The target was a PTS EIIA type-1 domain-containing protein from Idiomarina: MPAFSLLAPCSGRLVDSSHHPSPLIRAHWLGRTTCIDVSSNQLLAPTAAKVDYVSPAGNFIHLLSSQHGRIMLFLGAYEQSTKIPAIQRHISSGNEVERGAPLLSLNQTLLRQQTNLYNLMAVILQPNIEFDTLTLRNSGAVTALESELVIQKDVS

The starting binder was an antibody Fv: VH: QVQLQQSGPRLVRPSQTLSLTCAISGDSISTSGYEDSWIRQSPSRGLEWLGRTIFVFSWLNKYAVSVESRITVNPDTSRNQFTLQLNSVTPEDTALYYCARSHFGYGDEEFKAYWGQGTLVTVSS VL: QSALTQPASVSGSPGQSITISCTGTSSEIENLELVHWYQQHPDKAPKVLLYETSKRPSGVSSRFSGSKSGNTASLTISGLQAEDQADYHCQSLTRYQRLVFGGGTKLTVL

Modelled complex:
């Protein structure tokens, strides 16, 4: 197993956080960030974790993992919406989940129709270990629970 | 139009708690995508960020390491304001204190920052 | 000491271009794409001059521009004017999601 293994929580294409419409996400204000242009119909727990917080609509999720630290999953805009028709939430704050547990079901047709919802899943990491030689991938295709998100930092 | 109005004492004795208030008008404090912060300024240290709260569905706080053991930033939605509490002050906490509110725009929206008028706080016997 | 280093002062004559640097260490600063610049006149609160390294808010003159290279962000003021005399502060994010200001730079116009 890699020294720090974090699997993709959904399938799609990685997009650098510099392309996110939110300056909070582009700025890494909440943590180290990569984005996935989601093509799958589910968001799955990338690791065993405690659900520390989930927004009412399900589009902002905090996972606490003893192996990783805090992992936040953020989809769409930060409006205070209590329901997003494209999203079905399967977890509540305080739940414990195994790797692969369904967190959300996603309706891709409805997601693509929503204004200001760019369909980017921000994967935000506050690691509990030194991360100086590591980085999150920012390009290429990913498959849920198969593709690694963490690689050795590229010196460019 | 968003405006920030500061209030609080201008003189605090050593070992006491400094409490400052920042009232927000023209917007709700619980609007998502806003960061509310406290910054202080002194001749010897320049501008010093102390801490902030961000409302992104919930309140997410972060504090400067130098004051982390003594500081609390509290949003108060019923009064549409946020407060700074800094415990166990010393003369080194003497500074001009500002509150600030930043709007993290979405898409092509411009970043905006609003600052209070400043409160000069002296910590002295 | 601050994780962001600015020169304490710079000076220039009207009409000249000047540059103010803001240098971070790679071990402390998360992303220099996110440097904000603030202008502060005496007895006034700071105001946003540039955000996200090079973006200008509405109402800020195109004489102000920003860039970065390596671990240094730069504010350039072209066509220096008397009213540009002020303090200039950079701000960025540390690797632990805390904000930090540079020490500030006093600009003197002749």
């Amino acid at each position: 197993m890699p020294a720090f293994s974090l699997l993709a929580p959904c399938s799609g294409r990685l997009v650098d956080s510099s392309h996110h419409p939110s300056p909070l996400i582009r700025a890494h204000w909440l943590g180290r960030t990569t984005c996935i242009d989601v093509s799958s119909n589910q968001l799955l727990a990338p690791t065993a974790a405690k659900v520390d917080y989930v927004s009412p609509a399900g589009n902002f999720i905090h996972l606490l993992s003893s192996q990783h630290g805090r992992i936040m999953l953020f989809l769409g805009a930060y409006e205070q919406s209590t329901k997003i028709p494209a999203i079905q939430r399967h977890i509540s704050s305080g739940n414990e989940v195994e790797r692969g547990a369904p967190l959300l079901s996603l309706n891709q047709t409805l997601l693509r129709q929503q204004t200001n919802l760019y369909n980017l899943m921000a994967v935000i990491l506050q690691p509990n270990i030194e991360f100086d030689t590591l980085t999150l991938r920012n390009s290429g295709a990913v498959t849920a629970l198969e593709s690694e998100l963490v690689i050795q930092k590229d010196v460019s | 139009q968003v405006q920030l109005q500061q209030s609080g004492p201008r003189l605090v004795r050593p070992s006491q708690t400094l409490s400052l208030t920042c009232a927000i008008s023209g917007d709700s404090i619980s609007t998502s995508g806003y960061e509310d912060s406290w910054i202080r300024q002194s001749p010897s240290r320049g501008l010093e960020w102390l801490g902030r709260t961000i409302f992104v569905f919930s309140w997410l706080n972060k504090y400067a390491v130098s004051v982390e053991s003594r500081i609390t930033v509290n949003p108060d939605t019923s009064r549409n304001q946020f407060t700074l509490q800094l415990n166990s002050v010393t003369p080194e906490d003497t500074a001009l204190y500002y509150c600030a509110r930043s709007h993290f725009g979405y898409g092509d929206e411009e970043f905006k920052a609003y600052w209070g008028q400043g409160t000069l706080v002296t910590v002295s016997s | 000491q601050s994780a962001l280093t600015q020169p304490a002062s710079v000076s220039g004559s009207p009409g000249q271009s000047i540059t103010i640097s803001c240098t971070g260490t790679s071990s402390e600063i998360e992303n220099l794409e996110l440097v904000h610049w603030y202008q502060q006149h005496p007895d006034k609160a700071p105001k946003v001059l540039l955000y996200e390294t090079s973006k200008r808010p509405s109402g800020v003159s195109s004489r102000f521009s920003g860039s970065k290279s390596g671990n240094t962000a730069s504010l350039t003021i072209s066509g220096l004017q008397a009213e540009d005399q002020a303090d200039y502060h950079c701000q960025s994010l540390t690797r632990y999601q805390r904000l930090v200001f540079g020490g500030g730079t006093k600009l003197t116009v002749l």

The site ran from target Pro21 through a helical stretch to Trp29, and on to a patch of aromatic residues: Tyr53, Phe60, Phe74 and Tyr78. CDR-H3 and VL met the first part, CDR-H2 covered the patch, and CDR-H1 touched both.

Binder residues are marked VH or VL, and unmarked residues are the target's. Numbering is sequential along each chain and follows no antibody scheme. All structures and effects on binding were computed from models of the interface, not measured. Each step was compared with the parent, the best design up to that point.

The first change was VL Leu34→Tyr in CDR-L1, and the predicted outcome was better binding. Leucine had rested against Ala27 alone, whereas tyrosine also reached Arg26, so the larger side chain probably covered more of the helix. This variant became the parent.

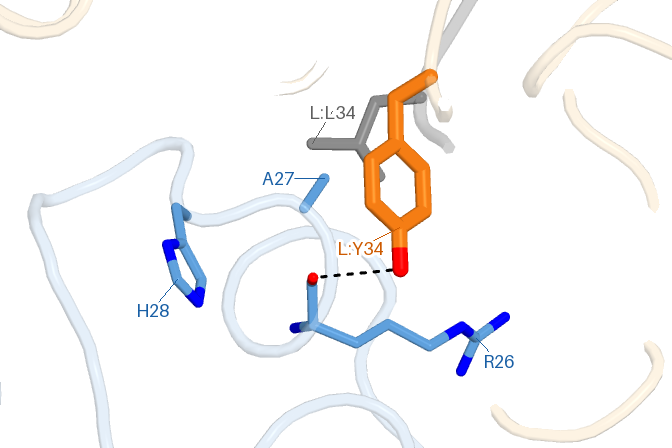
VL Leu34→Tyr beside Arg26, Ala27 and His28, with the old side chain gray, the new one orange and target residues blue. Here and below, any dashes link polar atoms that lie close in one sampled model; the text follows the consensus of the predictions, so the two can differ.

VL Gln97→Gly, in CDR-L3, probably impaired binding severely and was dropped. Glutamine had lain along Trp29, Leu30 and Gly31. The variant could not be placed reliably on the target, perhaps because glycine both removed that packing and loosened the binder's loop.

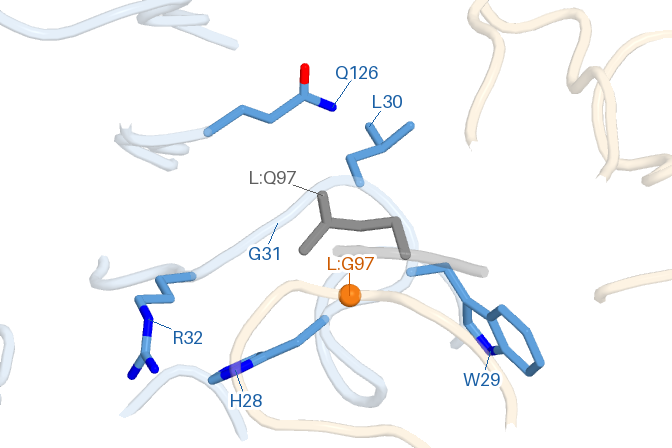
VL Gln97→Gly near target Trp29, Leu30 and Gly31.

For VH Phe104→Tyr, in CDR-H3, predicted binding was far weaker than the parent's. Phenylalanine had fitted against Pro23, Leu24 and Trp29, and tyrosine lost the proline contact. This largely nonpolar surface seemed to accommodate a hydroxyl poorly, and phenylalanine stayed.

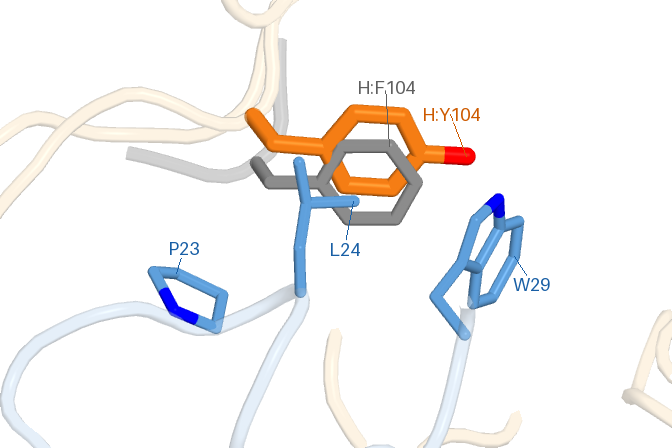
VH Phe104→Tyr with target Pro23, Leu24 and Trp29.

VL Leu99→Asp, in CDR-L3, greatly weakened modelled binding and was rejected. Leucine had packed against Trp29, while the variant gave no dependable binding geometry. The likely cost was replacing a hydrophobic partner of the indole ring with a carboxylate, which is expensive to withdraw from water.

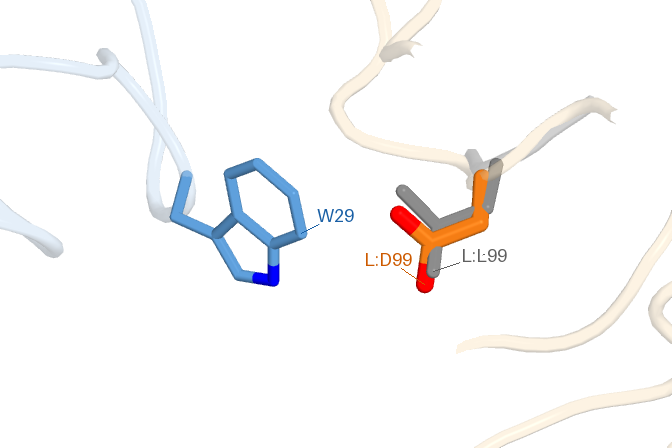
VL Leu99→Asp beside target Trp29, with the variant laid onto the parent's pose.

The next step, VH Tyr106→Ile in CDR-H3, brought no real change in predicted binding. Tyrosine had contacted Pro21, Ser22 and Leu117, whereas isoleucine only grazed Pro21 to Pro23, Tyr78 and Tyr118. New contacts elsewhere may have compensated: VH Arg52 hydrogen-bonded to the Trp29 backbone, VH Ile54 met Trp29, and VH Val56 met Phe74. The parent was retained.

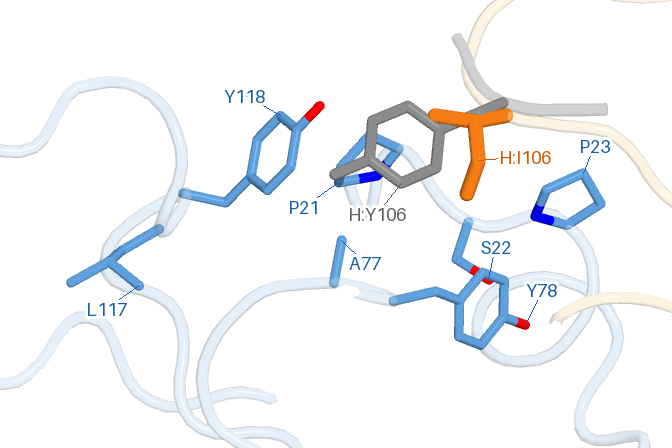
VH Tyr106→Ile near target Pro21, Ser22, Pro23, Tyr78 and Leu117.

VH Phe57→Tyr, in CDR-H2, probably made no appreciable difference to binding. The residue kept its backbone hydrogen bond to Tyr53 and its packing against Ser55 and the aromatic patch, though not against Glu79. It added hydrogen bonds to Asn59 and the backbones of Ala77 and Gln80, while the VH Gly105 backbone gained one to Tyr78. These bonds may only have repaid the cost of taking polar groups out of water. The change was not kept.

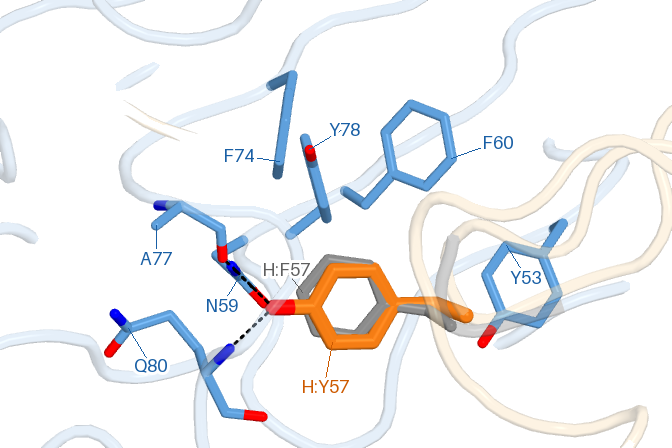
VH Phe57→Tyr among target Tyr53, Asn59, Phe60, Phe74 and Tyr78.

The VH Ser32→Asn variant, altered in CDR-H1, was predicted to bind more strongly than the parent and replaced it. Serine had touched Tyr78 and hydrogen-bonded to Gln80. Asparagine packed against both and bonded to the Tyr78 backbone, which its longer amide side chain was plausibly better placed to reach. VH Arg52 also gained a hydrogen bond to the Trp29 backbone.

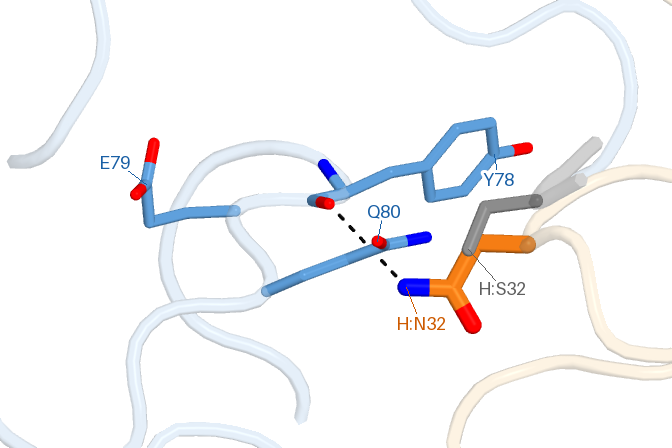
VH Ser32→Asn beside target Tyr78, Glu79 and Gln80.

VH Asp108→Thr, in CDR-H3, left computed binding essentially unchanged. Neither residue made lasting contact with the target, so the charge here apparently mattered little. Aspartate remained.

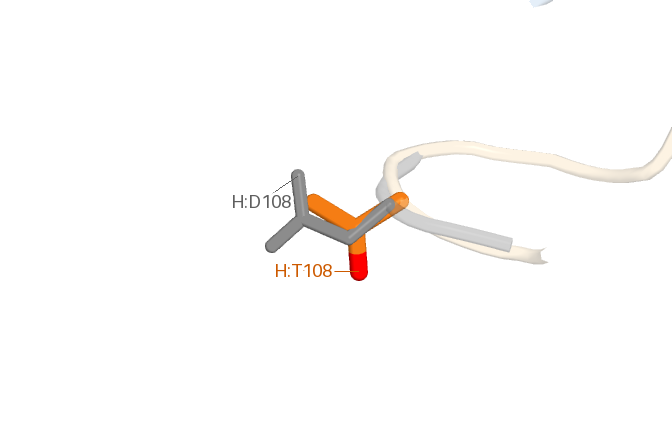
VH Asp108→Thr, with no target residue near enough to be drawn.

With the change VH Phe57→Glu, the predicted outcome was a steep decline in binding. The backbone bond to Tyr53 survived, but packing shrank to Tyr53 and Phe60. VL Gln97 also lost Leu30, although VH Leu60 picked up Met72. Since tyrosine had been tolerated, the patch seemed to need a broad, uncharged side chain here. The parent stood.

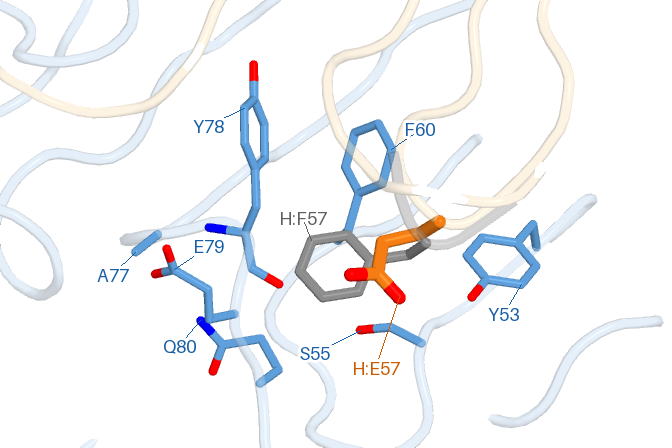
VH Phe57→Glu with target Tyr53, Ser55, Phe60 and Tyr78.

VH Val56→Glu, next door in CDR-H2, probably did great harm to binding and was discarded. Both side chains touched Phe60, but in the variant VH Phe57 lost its contact with Tyr78. A charge beside the Phe60 ring may have been unfavorable in itself and may also have unsettled the neighboring packing.

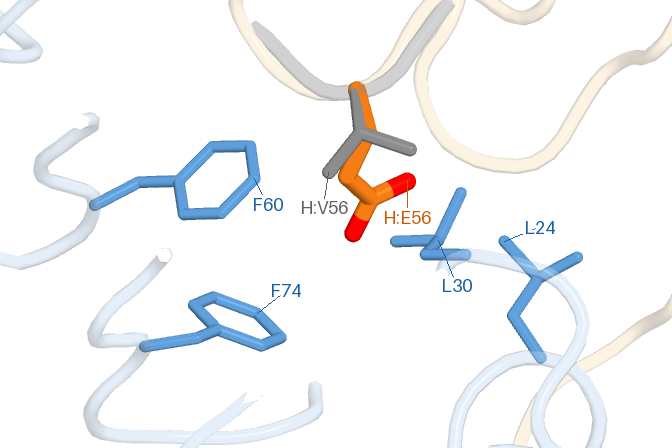
VH Val56→Glu near target Leu24, Leu30, Phe60 and Phe74.

In the VH Asn32→Arg variant, expected binding was weaker than in the parent. Arginine still leaned on Tyr78 but gave up the bond to its backbone and the contact with Gln80. A new bond from the VH Gly105 backbone to Tyr78 evidently did not make up for this. Arginine was perhaps too long for the close polar contacts that serine and asparagine had made, and asparagine stayed.

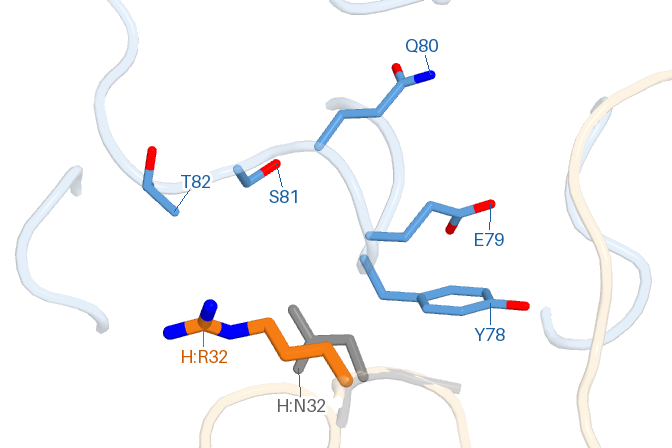
VH Asn32→Arg alongside the target segment from Tyr78 to Thr82.

VH Tyr34→Thr, in CDR-H1, strengthened predicted binding and was carried forward. Neither side chain held a steady contact with the target. VH Phe57 gained packing against Gln80, which could reflect an indirect adjustment of the loops, but the contacts did not establish the cause.

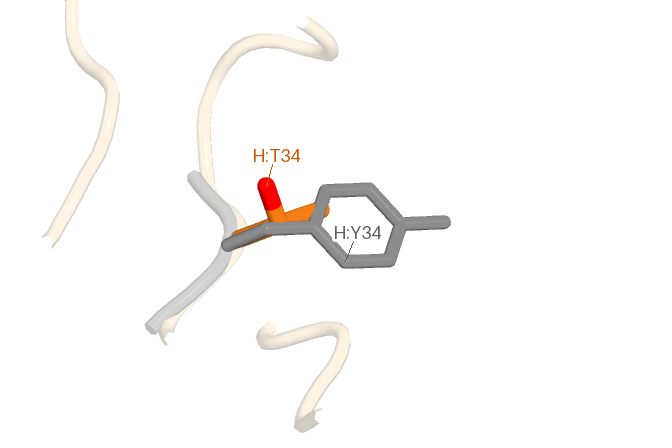
VH Tyr34→Thr, with no target residue close enough to appear.

A further step made the change VL Glu30→Asp in CDR-L1, and modelled binding came out about the same. Glutamate had formed salt bridges with target Arg32 and Lys153, and the shorter aspartate kept only the first. The lysine bridge therefore seemed to contribute little. The parent was kept.

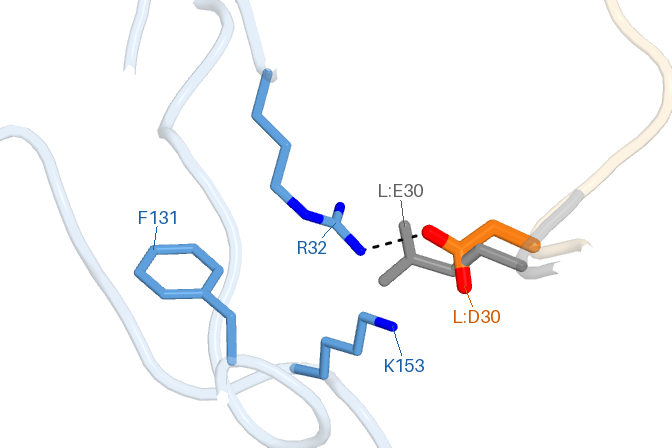
VL Glu30→Asp with target Arg32, Phe131 and Lys153.

VH Tyr106→His probably had little effect on binding and was not adopted. In this parent, tyrosine lay against Pro21, Ala77, Tyr78 and Tyr118, and the smaller ring retained only Pro21 and Ala77. Like the isoleucine result, this suggested that the full reach of tyrosine was dispensable.

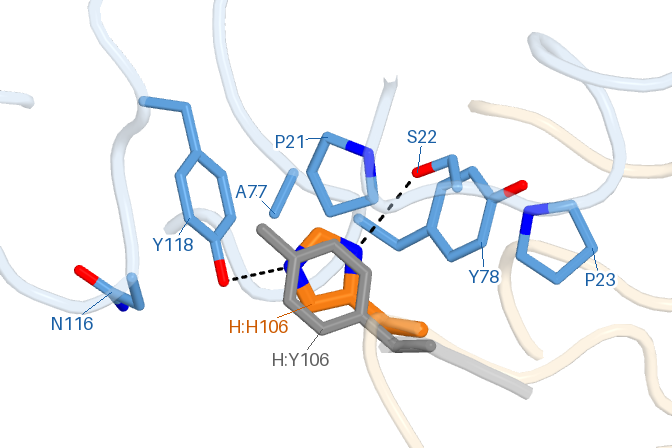
VH Tyr106→His near target Pro21, Ala77, Tyr78 and Tyr118.

The best design of the series carried VL Leu34→Tyr + VH Ser32→Asn + VH Tyr34→Thr. Its interface was modelled with confidence, and its predicted binding was far better than that of the starting Fv.

Its sequence was: VH: QVQLQQSGPRLVRPSQTLSLTCAISGDSISTNGTEDSWIRQSPSRGLEWLGRTIFVFSWLNKYAVSVESRITVNPDTSRNQFTLQLNSVTPEDTALYYCARSHFGYGDEEFKAYWGQGTLVTVSS VL: QSALTQPASVSGSPGQSITISCTGTSSEIENLEYVHWYQQHPDKAPKVLLYETSKRPSGVSSRFSGSKSGNTASLTISGLQAEDQADYHCQSLTRYQRLVFGGGTKLTVL

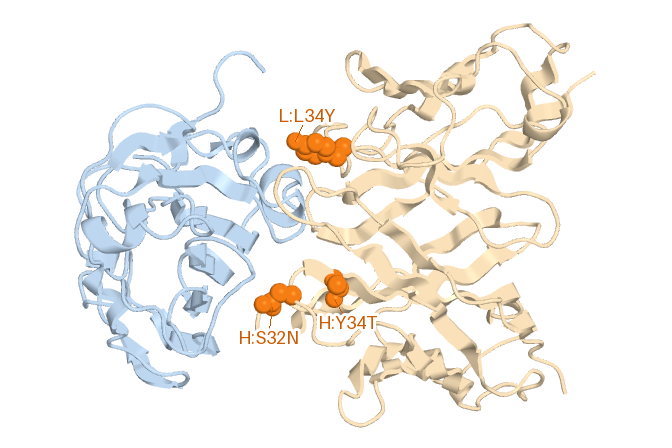
The whole final complex, with the target pale blue, the binder pale orange and the side chains that differ from the start as orange spheres.

Against this target, the predictions favored nonpolar packing in two places. VH Phe104 and VL Leu99 met the Trp29 region, supported by the side chain of VL Gln97, while VH Val56 and a phenylalanine or tyrosine at VH 57 met the aromatic patch. Around these, the models preferred tyrosine to leucine at VL 34, a compact hydrogen-bonding amide at VH 32 and, for unclear reasons, threonine to tyrosine at VH 34. VH 106, VH 108 and VL 30 tolerated the alternatives tried. The changes to avoid were a negative charge at VH 56, VH 57 or VL 99, an added hydroxyl at VH 104, glycine at VL 97 and arginine at VH 32.